Q: How does a small helical protein hold on to a surface that is greasy in one stretch and charged in the next? The target is an HTH HARE-type domain-containing protein from a marine sediment metagenome, and the sequence shown may be only one domain of it. The binder is a minibinder of 83 residues.
Target sequence: MPEEIKEQIYEFLKKNKNKDFSIIKLRNELEELGMKSCYQTILKWAAILSAEPNNNIETKDYGSIKIISYVGGD
Starting binder: HLSGAERRFAATAEKIRRAMAAGDSRSFLEYVREFRDILLANQKSVTFAIREVKKVLEEAPDGFVSALASLQATALKVKKRQQ

Predicted complex (target, then binder):
Amino acid sequence: MPEEIKEQIYEFLKKNKNKDFSIIKLRNELEELGMKSCYQTILKWAAILSAEPNNNIETKDYGSIKIISYVGGD
Amino acid sequence: HLSGAERRFAATAEKIRRAMAAGDSRSFLEYVREFRDILLANQKSVTFAIREVKKVLEEAPDGFVSALASLQATALKVKKRQQ
Repeated sequence: MPEEIKEQIYEFLKKNKNKDFSIIKLRNELEELGMKSCYQTILKWAAILSAEPNNNIETKDYGSIKIISYVGGD
Repeated sequence: HLSGAERRFAATAEKIRRAMAAGDSRSFLEYVREFRDILLANQKSVTFAIREVKKVLEEAPDGFVSALASLQATALKVKKRQQ
């Protein structure tokens, strides 16, 4: 279950390259796809994804994880 | 062979994990602050610190996530400024 949410966040961001998402917006988008999760769970996995090397995930609000995106041309 | 900064990050991460397991929010916040202080004071071994916070986040109950995510954001900011 936790690893499933992480994968779903990653794949969603990758399909929406170079688009910025707040944690709340990201949660809402995933909920529309049938993936209900609380804010803290989304924040946890967003923070983890941002910390992993070579996955193209970047944050745009230094000092907190408020905006996240997949960056690149692929 | 861990450097001095790496040993401090690992030791503090273990204190954080123990505080979370005990449900001890006061000690948890104290140890998160300690980790942040080490990070900002030396700004050495930042990649190791990022990995340590990631490990803690993976096991964090919901009530502890916000502080750890903020700590991770701080570490990522420090790493980007070094590049």

A: The target's site centers on helical residues L43, K44, W45, I48 and A51, with E52, Y62, G63, S64 and I65 in nearby loops. A binder has to cover the nonpolar patches without stranding charges or crowding the loops. The starting binder does this with two helices: I50, K54, L57 and E58 on one, and D62, V65, A69, Q72, A73, L76 and K77 on the next. The structures and binding effects discussed here are all computed, and however plausible they look, none has been measured.

Q: The first design makes two changes in the binder, L57V and A73L. L57 touches the target's I48, and A73 sits against the target's G63, S64 and I65. What happens?

A: It scores far below the reference, which stays as it was. The model finds no dependable docked arrangement, so no new contacts can be read. One possible reason is size: V57 is smaller than the leucine it replaces, and L73 is bulkier than alanine. The pair can't be separated.

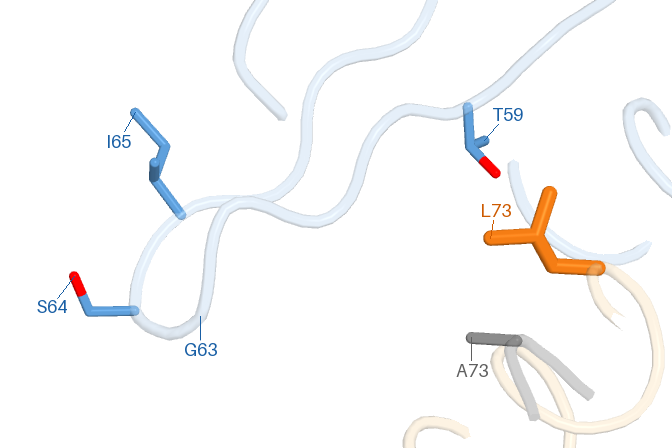
Close-up of A73L, with the old side chain gray, the new one orange and the target's T59, G63, S64 and I65 blue. The close-ups each come from a single predicted structure, whose polar contacts are dashed; some don't hold up in repeat predictions, and the text doesn't count them.

Q: Next come L57Q, A73N and L76Y together. Binder L76 rests on the target's S50; the other two start from the contacts just described.

A: Binding is predicted to be impaired, again by a large margin, and the reference is kept. The docked position is too uncertain to give contacts. Q57 puts a polar group where a nonpolar one faced I48, which may contribute, but three changes share the result.

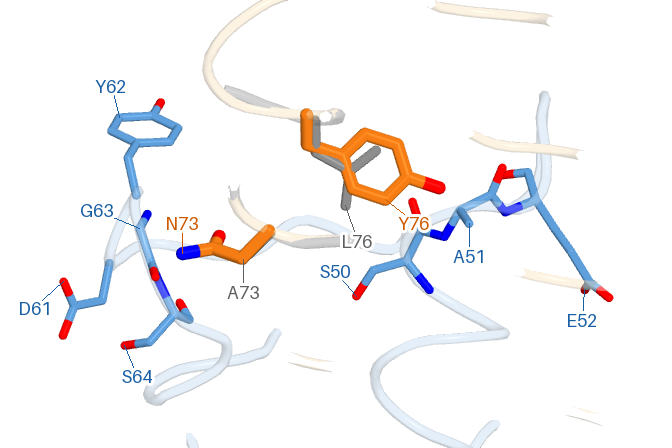
Close-up of A73N and L76Y, laid onto the earlier design's pose, with the target's S50, A51, E52, D61, Y62, G63 and S64.

Q: What about E58R with Q72L? Binder E58 lies on the target's I48, and binder Q72 on A51.

A: This design is level with the reference and isn't carried forward. R58 forms a salt bridge with the target's E3 and touches W45 and I48, but it also sits near the like-charged K6. L72 reaches A47 as well as A51, while binder K54 loses its contacts with I48 and E52. Gains and losses may simply offset each other.

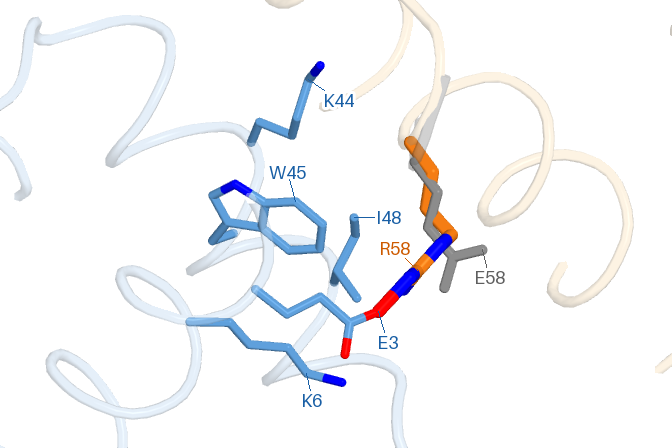
Close-up of E58R, with the target's E3, K6, K44, W45 and I48.

Q: Now L57W, S66F and K77S. L57 touches the target's I48, S66 makes only slight contact with L43, and K77 lies along Y62.

A: The design falls far below the reference, which doesn't change. No reliable pose emerges. Two large aromatic side chains arrive at once, so crowding is a plausible cause, though the contacts can't confirm it.

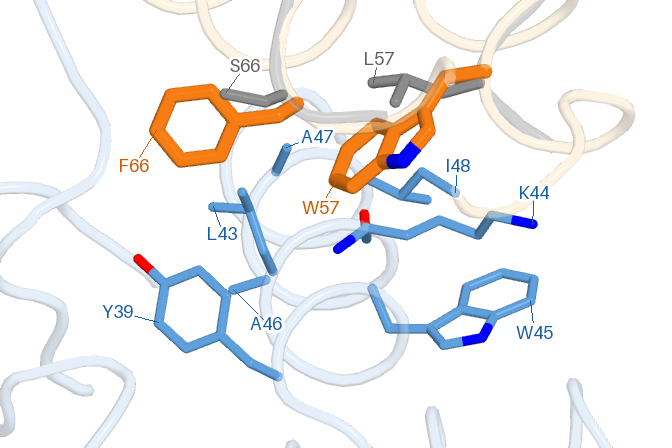
Close-up of S66F and L57W, laid onto the earlier design's pose, with the target's Y39, L43, K44, W45, A46, A47 and I48.

Q: V53A and K55R are both on the binder's first contact helix, yet neither old residue has a steady contact with the target. Does the pair matter?

A: It is predicted to impair binding, plainly though not drastically, so the reference stands. The new residues don't touch the target either, and binder L57 and E58 even gain contacts with the target's K44. The contacts don't explain the drop.

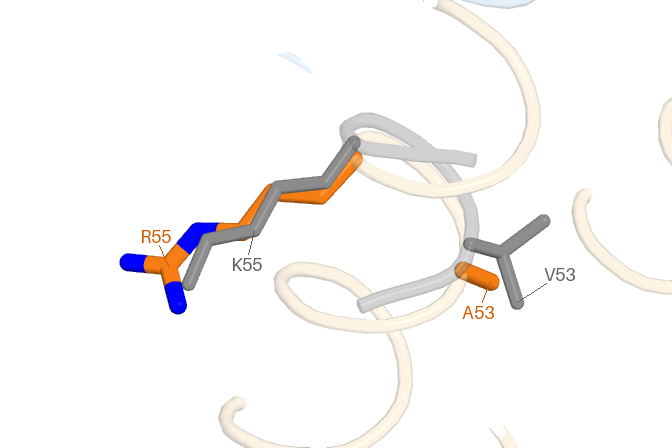
Close-up of V53A and K55R, with no target residue close enough to be drawn.

Q: D62N is a single change. D62, at the start of the binder's next helix, touches the target's Q40. Does its charge count?

A: Apparently not much: the design scores about the same as the reference and isn't adopted. N62 keeps the contact with Q40. The two side chains are similar in size, and both are polar, which fits the small effect.

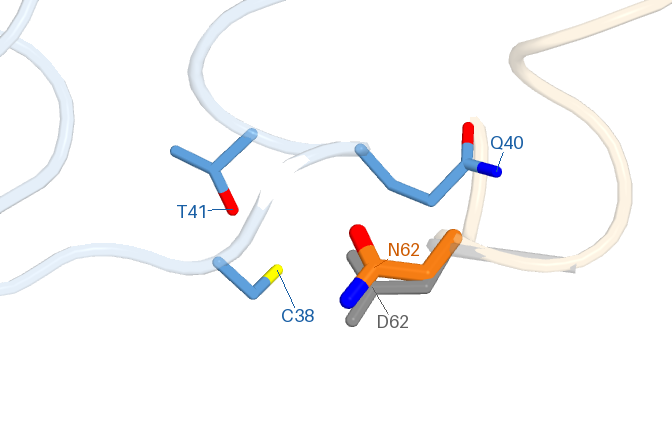
Close-up of D62N, with the target's C38, Q40 and T41.

Q: K54I and S66E come together. Binder K54 touches the target's I48 and E52 and has a salt bridge with E52; S66 makes only slight contact with L43.

A: This design scores above the reference and becomes the new one, carrying both changes. I54 touches I48, A51 and E52, and E66 now rests on L43. The salt bridge is gone, but isoleucine probably suits the nonpolar I48 and A51 better than lysine does. How much each change contributes is unknown.

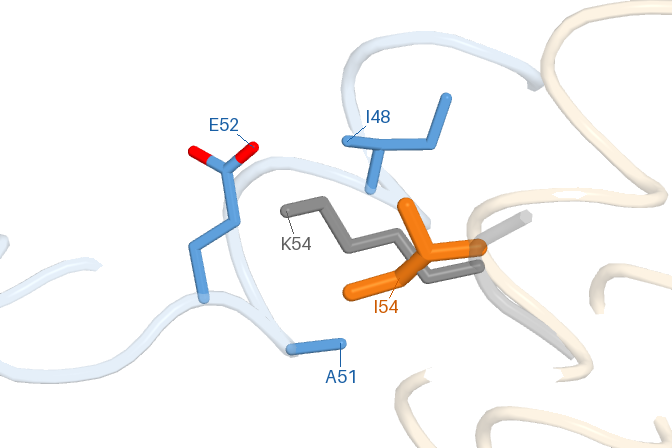
Close-up of K54I, with the target's I48, A51 and E52.

Q: From that reference, Q72M is tried alone. Q72 lies on the target's A51.

A: It is predicted to improve binding, and M72 is carried forward. The contact with A51 remains, while binder I50 loses its own contact there. A nonpolar side chain against alanine is a likely advantage over a polar one.

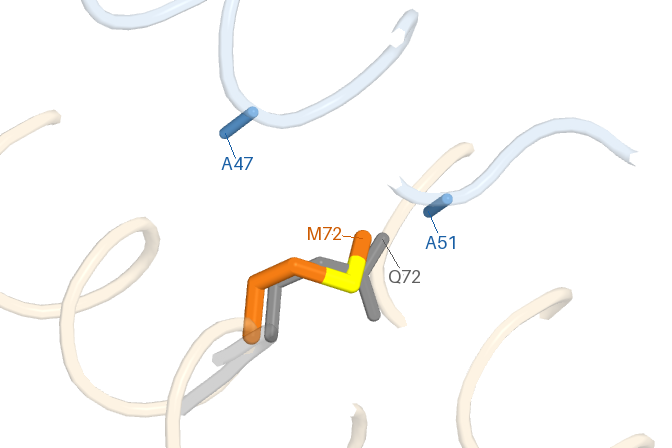
Close-up of Q72M, with the target's A47 and A51.

Q: The next design pairs I54L with V65A. Binder I54 touches the target's I48 and A51; V65 covers Q40, L43 and K44.

A: It scores far below the reference, which is retained. L54 keeps I48 but loses A51, and A65 keeps only K44. Alanine's smaller side chain probably leaves L43 less well covered, but the two changes can't be told apart.

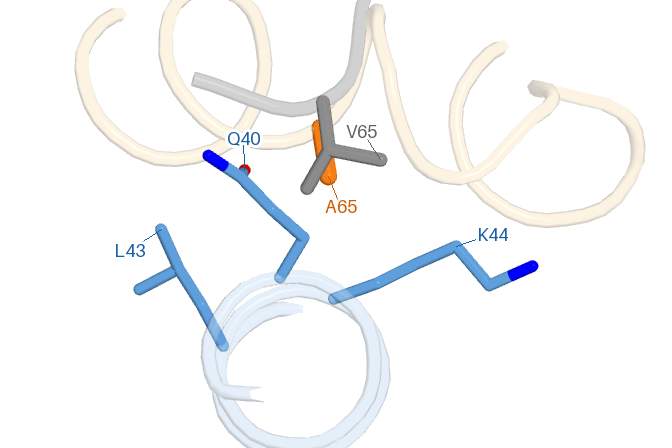
Close-up of V65A, with the target's Q40, L43 and K44.

Q: M72R puts a positive charge where M72 meets the target's A51. Could new polar contacts repay the loss?

A: Not according to the prediction: binding is impaired by a wide margin, and M72 stays. R72 does gain a salt bridge with the target's D61, hydrogen bonds to S50 and T59, and a contact with A47. However, binder L76 loses S50 and A51, and E58 loses W45. Placing a charge in a largely nonpolar spot may cost more than those bonds return.

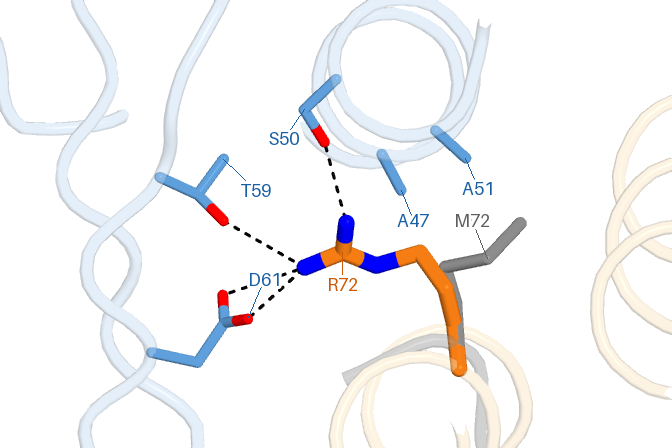
Close-up of M72R, with the target's A47, S50, A51, T59 and D61.

Q: T47D, D62N and A73S are combined next. Binder T47 has no steady target contact, D62 touches Q40, and A73 sits against G63, S64 and I65.

A: There is no real difference from the reference, so none of the three is kept. D47 still has no steady contact, N62 keeps Q40, and S73 holds only I65, while M72 also reaches I65. Serine is still small, which may be why it is tolerated.

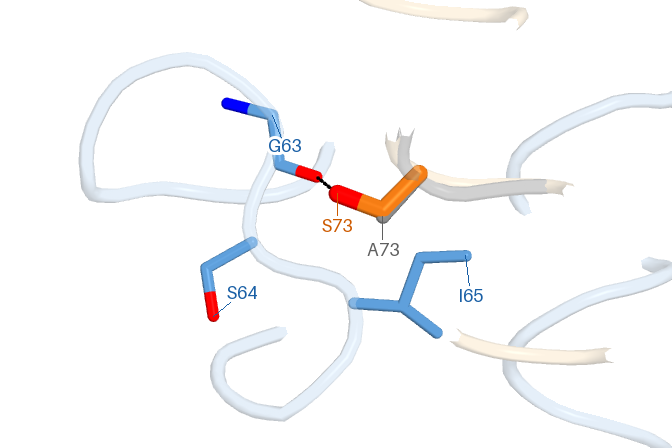
Close-up of A73S, with the target's G63, S64 and I65.

Q: K44R and A67P are both in the binder, at positions with no steady target contact. Does a proline within the helix do harm?

A: None is predicted: the design matches the reference, which remains in place. Neither new residue gains a steady contact, in keeping with the flat result. Proline often disturbs helices, and the contacts don't show why it is tolerated here.

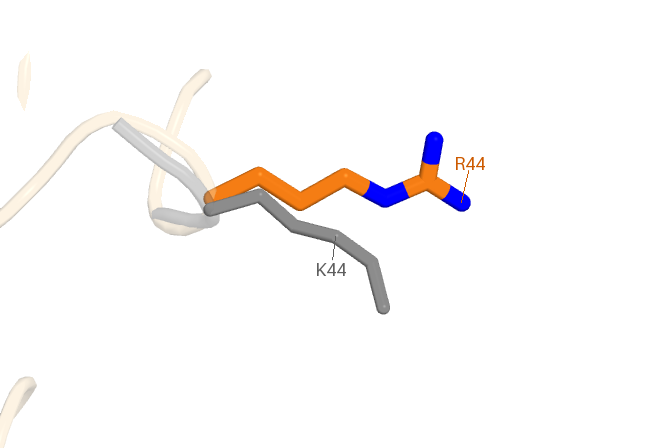
Close-up of K44R, with no target residue close enough to be drawn.

Q: K55S, G63Q and K77E are all binder changes. In the current reference, none of the old residues has a steady contact with the target.

A: This design scores above the reference and replaces it, with all three changes carried forward. E77 now touches the target's Y62, while S55 and Q63 remain without steady contacts. The new contact may help, but the gain belongs to the trio.

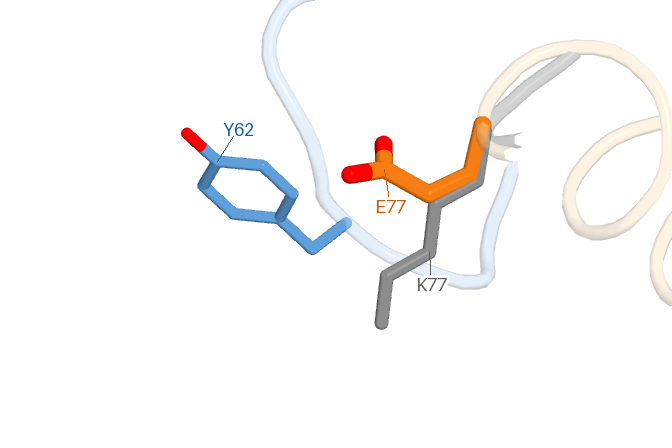
Close-up of K77E, with the target's Y62.

Q: A73V tests one modest increase in size by itself. A73 still sits against the target's G63, S64 and I65.

A: It is predicted to impair binding, and alanine is kept. V73 touches D61 instead of those three residues, and binder E77 loses Y62. The added bulk probably doesn't fit close to the loop.

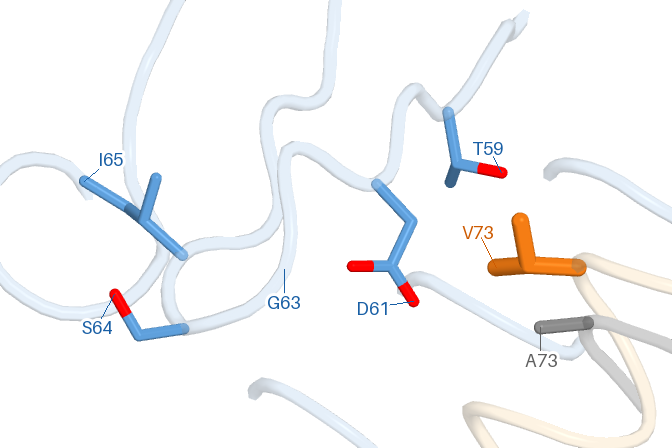
Close-up of A73V, with the target's T59, D61, G63, S64 and I65.

Q: M72Q restores the starting residue at this position, now in the improved background. M72 touches the target's A51.

A: The score drops far below the reference, and methionine remains. Q72 still touches A51, but neighboring A73 loses G63 and I65. The polar side chain is probably a poorer match for this nonpolar contact.

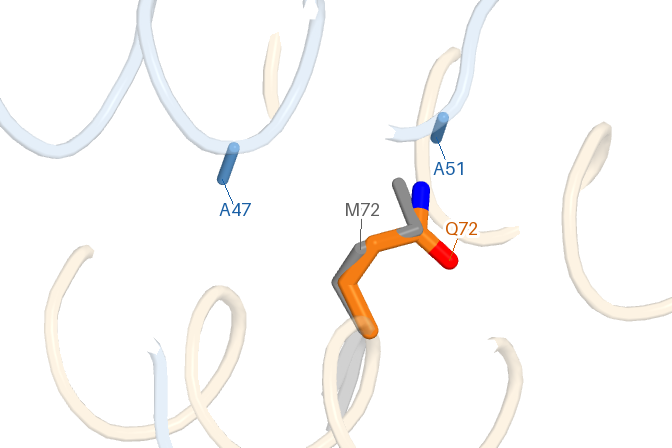
Close-up of M72Q, with the target's A47 and A51.

Q: I54W and A73Y bring in two aromatic side chains. Binder I54 touches I48 and A51; A73 touches G63, S64 and I65.

A: The design scores below the reference, which is unchanged. W54 holds I48, A51 and E52, but Y73 shifts to A47, T59 and K66, and E77 loses Y62. Tyrosine is probably too large for the place alanine occupies, though W54 may share the blame.

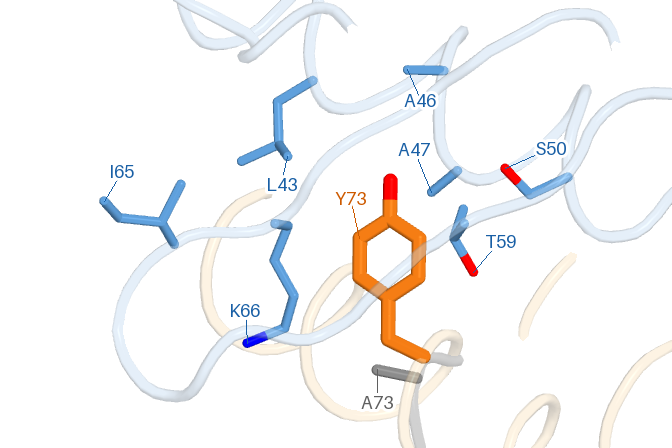
Close-up of A73Y, with the target's L43, A46, A47, S50, T59, I65 and K66.

Q: I50M, V65D and E77L come as a set. Binder I50 only grazes A51, V65 covers Q40, L43 and K44, and E77 touches Y62.

A: Binding is predicted to be much weaker, and the reference holds. The pose is too uncertain to read. D65 would set a charge near the nonpolar L43, a likely problem, but no single change can be blamed.

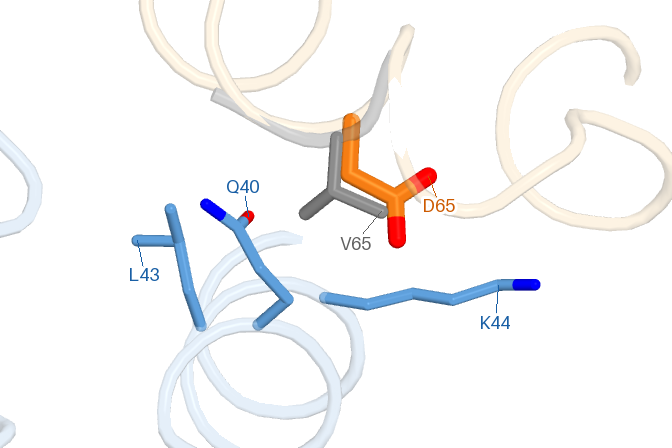
Close-up of V65D, with the target's Q40, L43 and K44.

Q: Then L57M and V65Y. Binder L57 touches K44 and I48 and has a backbone hydrogen bond to K44; V65 covers Q40, L43 and K44.

A: This one also lands far below the reference, so both old residues stay. No trustworthy contacts can be drawn from it. Tyrosine is much larger than valine and may not fit, but the effect of M57 can't be separated out.

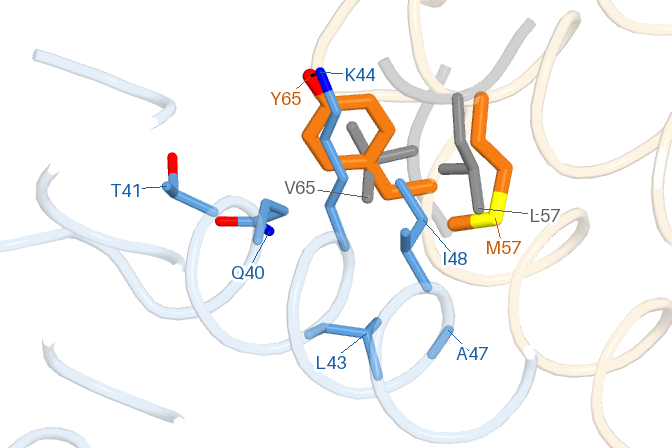
Close-up of V65Y and L57M, with the target's Q40, T41, L43, K44, A47 and I48.

Q: Which design finishes as the best?

A: The one that brought in K55S, G63Q and K77E, on top of K54I, S66E and Q72M. It is predicted to bind far better than the starting binder.
Final binder: HLSGAERRFAATAEKIRRAMAAGDSRSFLEYVREFRDILLANQKSVTFAIREVISVLEEAPDQFVEALASLMATALEVKKRQQ

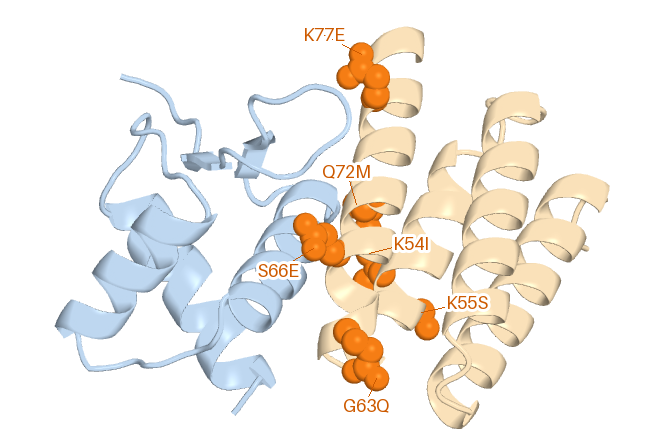
The whole final complex, with the target pale blue, the binder pale orange and the side chains that differ from the start shown as orange spheres.

Q: So what does this target want from a binder?

A: The predictions favor a nonpolar core with small or polar residues around it. The clearest lesson is at binder position 72, facing A51: methionine is favored, and arginine and glutamine each fail alone. Leucine there only held level, alongside E58R.

Position 73, by the G63–I65 loop, should stay small. Valine alone impairs binding, larger residues do poorly in combinations, and serine is tolerated in one.

L57, against I48 and K44, and V65, against Q40, L43 and K44, look worth keeping. Every replacement tried at either one fell far, but always with other changes, so that advice is less certain. Isoleucine at 54 suits I48 and A51, though it arrived with S66E, and leucine and tryptophan there were tested only in pairs.

At the edges, polar residues serve: D62 or N62 beside Q40, E66 by L43 and E77 by Y62, with the credit for both glutamates shared. What to avoid is bulk at 73, polar or charged groups at 72, and the assumption that residues away from the target are free to change: V53A with K55R lowered the score without touching it.